# Minibinder variants against Porphyromonas GldH

The target was the gliding motility-associated lipoprotein GldH from Porphyromonas.

Target sequence: MLILLVSACIRPRVYSEYRTITPEGWGMSDELFYSFYVTDTTKTYTITASLRYSPEFELKTLPIGIVYEDPHRHFDVKTVMWSLEAPDKLMAQTGYNIFQTAYTIDEARKFPTSGLYTISLRHLSQDTLLVGVVEMGLIVDFSENKRGD

Starting binder sequence: SEIVAIRFAYAVRMFPRFSGEQQERVRRRLVEHPDDLGKAGATRDEHFVAALFLERYRDALAQ

All structures here were computed, so every effect on binding should be read as a prediction rather than a measurement.

Design 1. G38N left the binder about as likely to bind, by the model, as the starting sequence, which remained the baseline. Gly38, in a binder loop, had no stable contact with the target, and Asn38 only grazed target Arg73, His74 and Phe75. Binder Arg44 also gained a hydrogen bond to target Ser120, with no evident benefit.

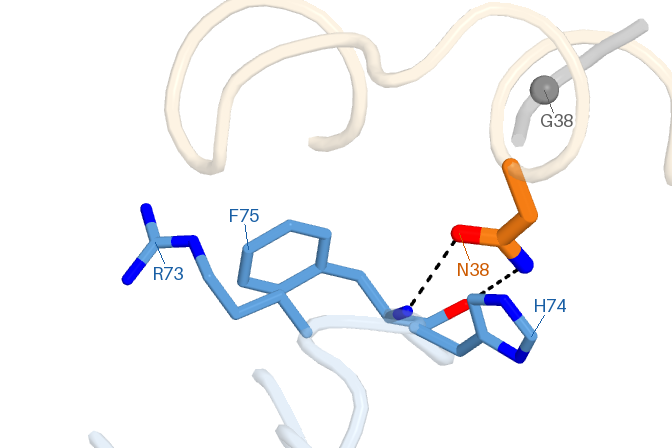
G38N is shown with the old binder laid onto the new pose, the old side chain in gray, the new one in orange, and target Arg73, His74 and Phe75 in blue. Only one of the repeated predictions is pictured each time, with dashes for its possible hydrogen bonds; only those that persist from model to model count as bonds in the text.

Design 2. A42L was predicted to be highly advantageous and became the baseline. This loop position only brushed target Phe75, whether as alanine or leucine. Elsewhere, binder Arg13 gained a hydrogen bond to target Thr128, and binder Arg44 came near the like charge of target Arg73. Leucine may have changed how the loop sat, but its own contacts did not explain so large a gain.

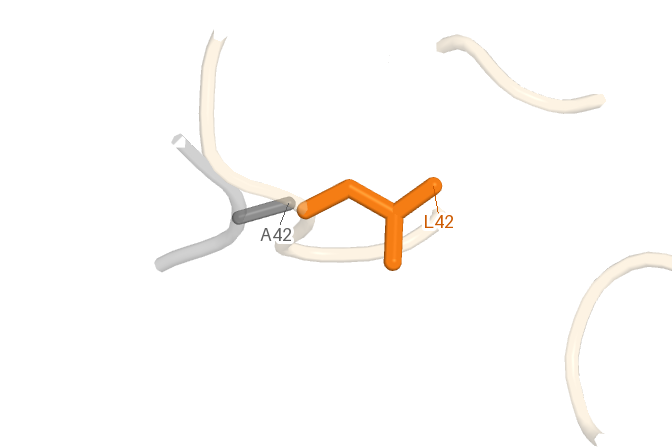
A42L is shown with no target residue near enough to draw.

Design 3. D45M was expected to give a weaker binder and was dropped. Asp45, on binder helix 3, formed a salt bridge with target Arg122 despite lying near the negative charge of target Glu31. Methionine rested against target Ser29, Glu31 and Arg122 but offered no charge to pair with the arginine. The hydrogen bond from binder Tyr10 to Arg122 also disappeared, as did some packing by binder Arg44 and Phe48. The polar network around Arg122 was probably worth more than relief from the repulsion.

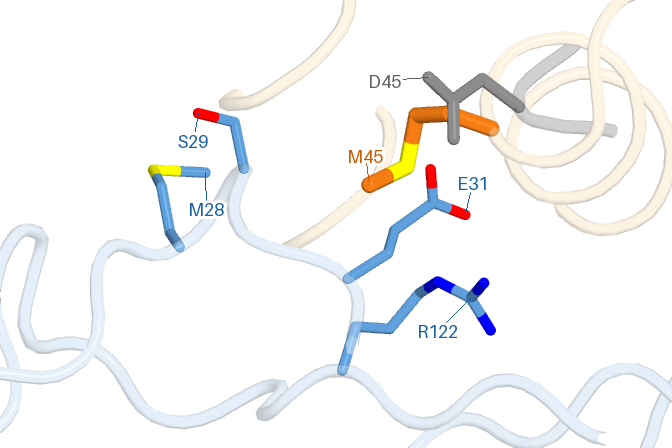
D45M is shown with target Met28, Ser29, Glu31 and Arg122.

Design 4. L42H made binding less likely, by the model, so Leu42 stayed. Histidine exchanged a faint contact with target Phe75 for an equally faint one with target Arg73, and binder Arg44 no longer lay close to that arginine. These changes did not account for the setback, though the ring may have suited the loop poorly.

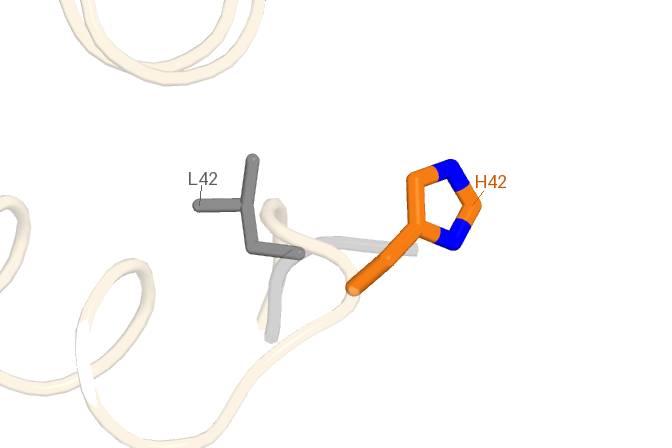
L42H appears without target residues, none being close enough.

Design 5. G38N+R56A was expected to be a stronger binder, and both mutations were carried forward. Where glycine had only skimmed target His74, Asn38 lay against it and hydrogen bonded to the backbone of target Phe75. An amide side chain is well suited to pairing with exposed strand backbone. Position 56, on binder helix 3, had no lasting target contact as either residue. G38N alone had been neutral, but that was before Leu42 was present, so the gain could not be assigned to either mutation.

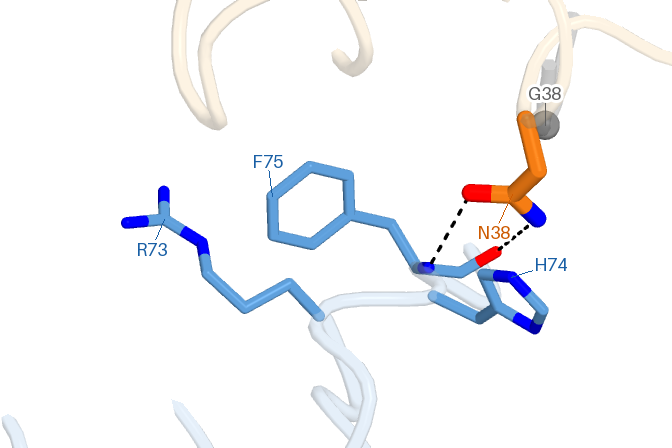
G38N is shown with target Arg73, His74 and Phe75.

Design 6. R29A was predicted to be advantageous and joined the baseline. Neither arginine nor alanine at this position on binder helix 2 engaged the target consistently, so the contacts gave no explanation. Alanine favors helices and may have helped the binder's own fold.

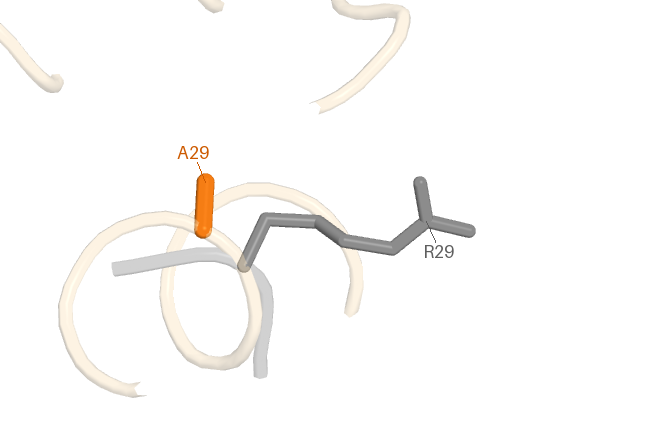
R29A is shown with no target residue within drawing range.

Design 7. E2S was predicted to be tolerated, without improving on the baseline, and was not kept. Glu2, near the start of binder helix 1, leaned on target Met81, whereas the shorter serine made no persistent contact. That peripheral interaction apparently contributed little.

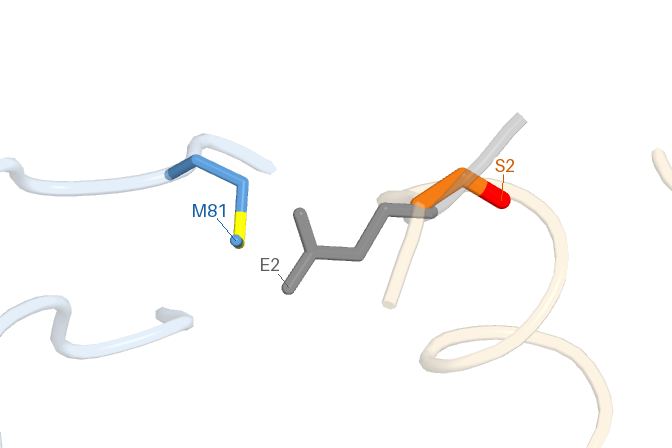
E2S is shown beside target Met81.

Design 8. With R17V, expected binding strength was about unchanged, and the baseline stood. Arg17 on binder helix 1 had reached target Met28, and valine lost that contact. Binder Tyr10, Arg13 and Met14 also covered Met28 in the baseline, which may have made the arginine dispensable.

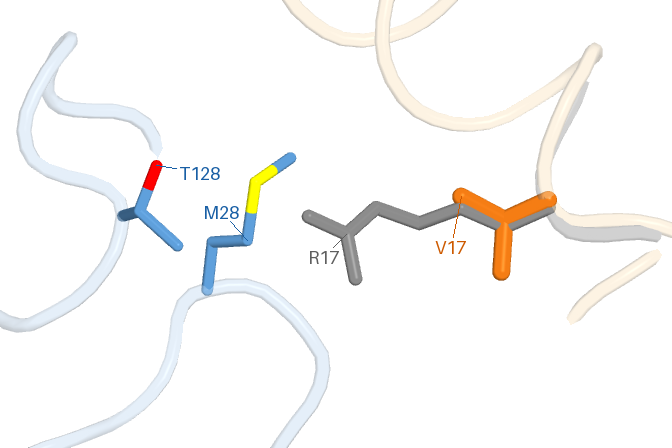
R17V is shown with target Met28 and Thr128.

Design 9. L42S was about as likely to bind as the baseline, by the model, and Leu42 was retained. Serine touched target Phe75 as lightly as leucine had, while binder Asn38 gained packing against that residue. A large hydrophobic side chain thus seemed unnecessary at position 42 in this background, perhaps because Asn38 now helped to hold the loop.

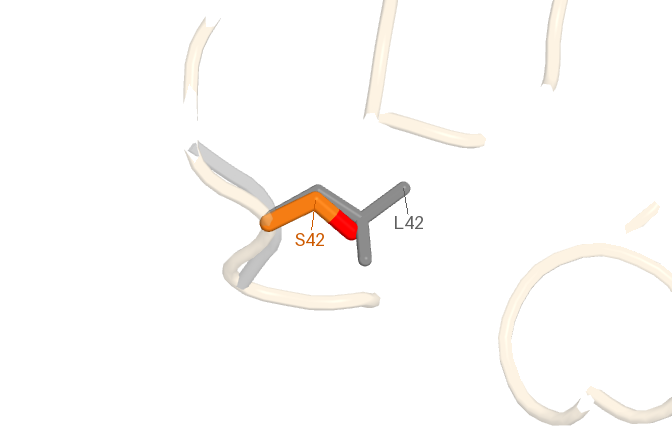
L42S is shown with no target residue close enough to include.

Design 10. H47F was predicted to be neutral and was not adopted. His47 on binder helix 3 sat against target Phe75. Phenylalanine kept that contact and added target Val77, but the extra nonpolar contact brought no clear return, suggesting that either ring covered this patch adequately.

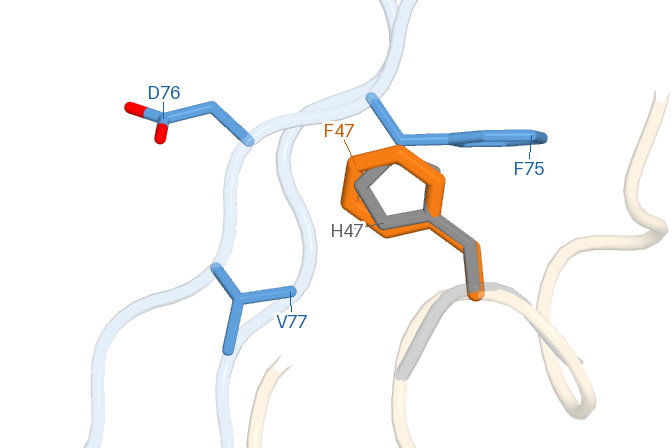
H47F is shown with target Phe75, Asp76 and Val77.

Design 11. R13K+N38F was predicted to be damaging, and neither mutation was kept. Arg13 on binder helix 1 had hydrogen bonded to target Thr128 and to the backbone of target Ser125 and Gln126. Lysine, lacking arginine's broad guanidinium group, retained only the Gln126 bond and the packing against target Met28. In the binder loop, Phe38 still met target His74, but the bond to the Phe75 backbone was gone. Lost hydrogen bonds at either site, or both, could have been responsible.

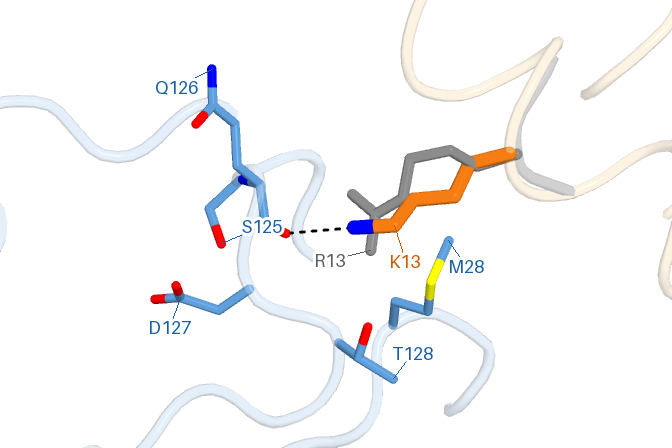
R13K is shown with target Met28, Ser125, Gln126, Asp127 and Thr128.

Design 12. A51S was expected to bind about as strongly as the baseline, which stayed in place. Both small side chains on binder helix 3 fitted against target Val77, and binder Phe48 picked up a contact with target Thr79. The site seemed to accept a hydroxyl without rewarding it.

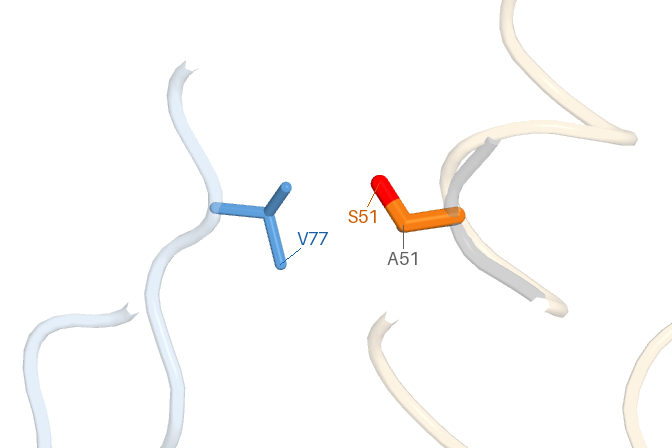
A51S is shown next to target Val77.

Design 13. L42Y was less likely to bind, by the model, and was set aside. Tyrosine, like leucine, made only glancing contact with target Phe75, so the contacts did not reveal the cause. Together with the histidine and serine results, this suggested that bulky aromatic rings fitted the loop position poorly.

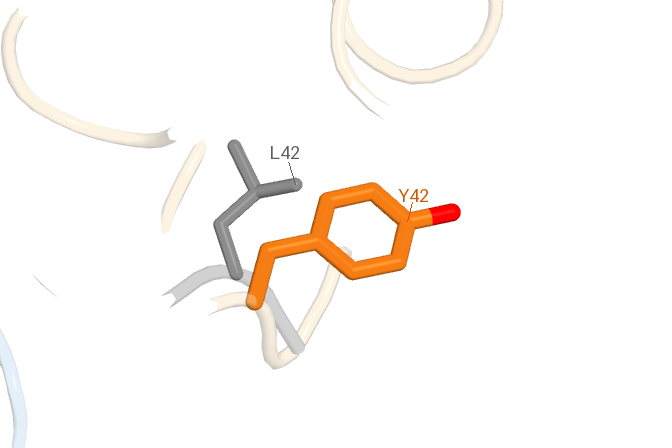
L42Y is shown with no target residue near enough to appear.

Design 14. E2H made no appreciable difference to the modeled likelihood of binding, and Glu2 remained. Histidine reduced the contact with target Met81 to a light touch. As with serine, the result implied that little depended on this binder side chain.

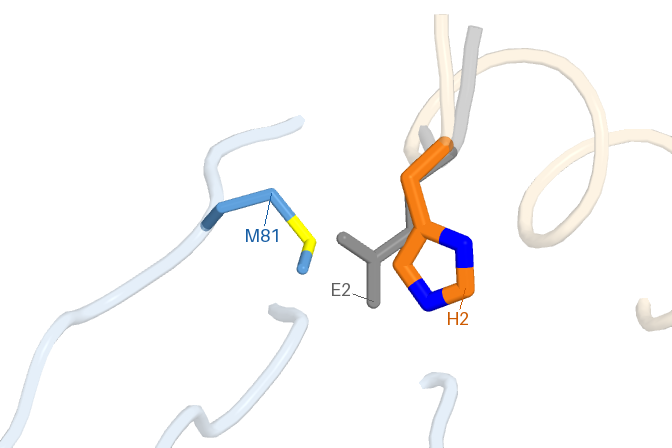
E2H is shown with target Met81.

Design 15. R17F was predicted to be tolerated but did not replace the baseline. Although aromatic rings often pair well with methionine, Phe17 lost the arginine's contact with target Met28 and found no other stable partner. This agreed with the valine result in pointing to a minor role for the position.

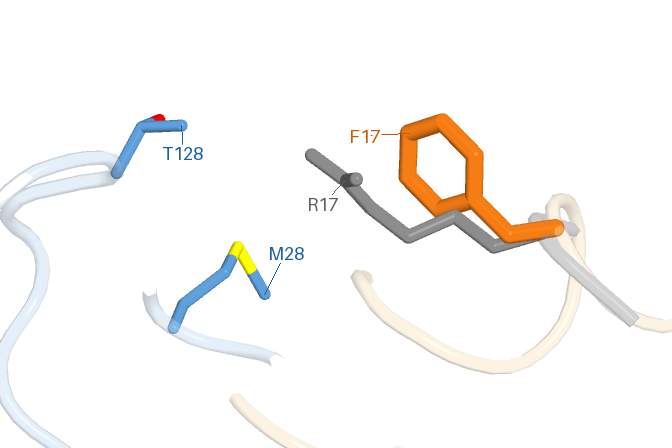
R17F is shown alongside target Met28 and Thr128.

Design 16. N38S was expected to be a weaker binder, so Asn38 was kept. Serine only brushed target His74 and Phe75, giving up both the packing against the histidine and the backbone hydrogen bond. It was probably too short to reach the strand as asparagine did. This single mutation supported a role for Asn38 in this background.

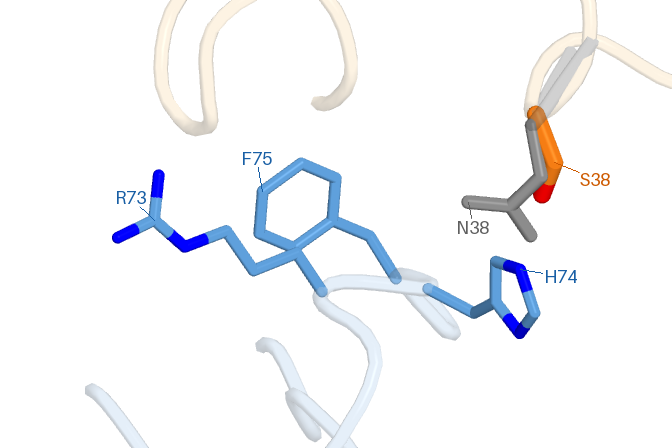
N38S is shown with target Arg73, His74 and Phe75.

The best overall was design 6, which carried R29A+G38N+A42L+R56A. By the model it was far more likely to bind than the starting sequence, and its interface was predicted with confidence.

Final binder sequence: SEIVAIRFAYAVRMFPRFSGEQQERVRRALVEHPDDLNKAGLTRDEHFVAALFLEAYRDALAQ

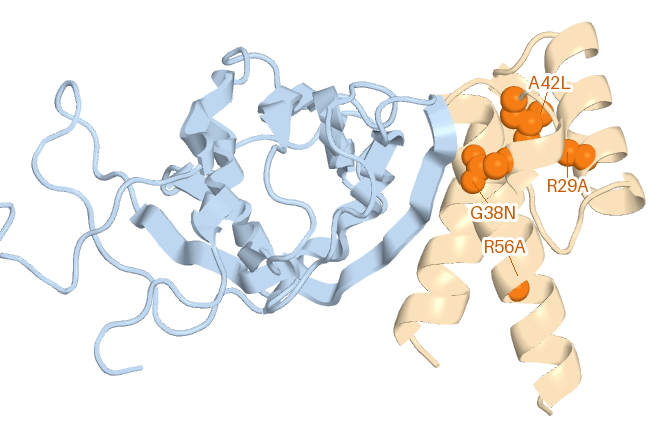
The whole final complex is shown with the target in pale blue, the binder in pale orange, and the side chains that differ from the start as orange spheres.

The predictions favored a binder that covered the target's strands with nonpolar side chains and placed polar partners around them. Binder Phe48 lay over target Gly65, Val67, Val77, Arg122 and Leu124, while binder Ile3 and Ile6 met target Met81. Binder Tyr10 hydrogen bonded to target Arg122 and the Met28 backbone, binder Arg7 bonded to target Thr79, and binder Arg44 formed a salt bridge with target Glu69. None of these binder residues was mutated, so their importance was inferred from the structures alone.

Among the binder positions tested, the predictions favored aspartate at 45 to pair with target Arg122 and asparagine at 38 to reach the target Phe75 backbone. Leucine was favored over alanine at 42, with serine tolerated later, and alanine over arginine at 29. Arginine at 13, facing the target loop from Ser125 to Thr128, and alanine at 56 were supported only by paired mutations. Binder positions 2, 17, 47 and 51 accepted the replacements tried without gain. The changes to avoid, by the model, were histidine or tyrosine at 42, methionine at 45, serine at 38, and the combination R13K+N38F.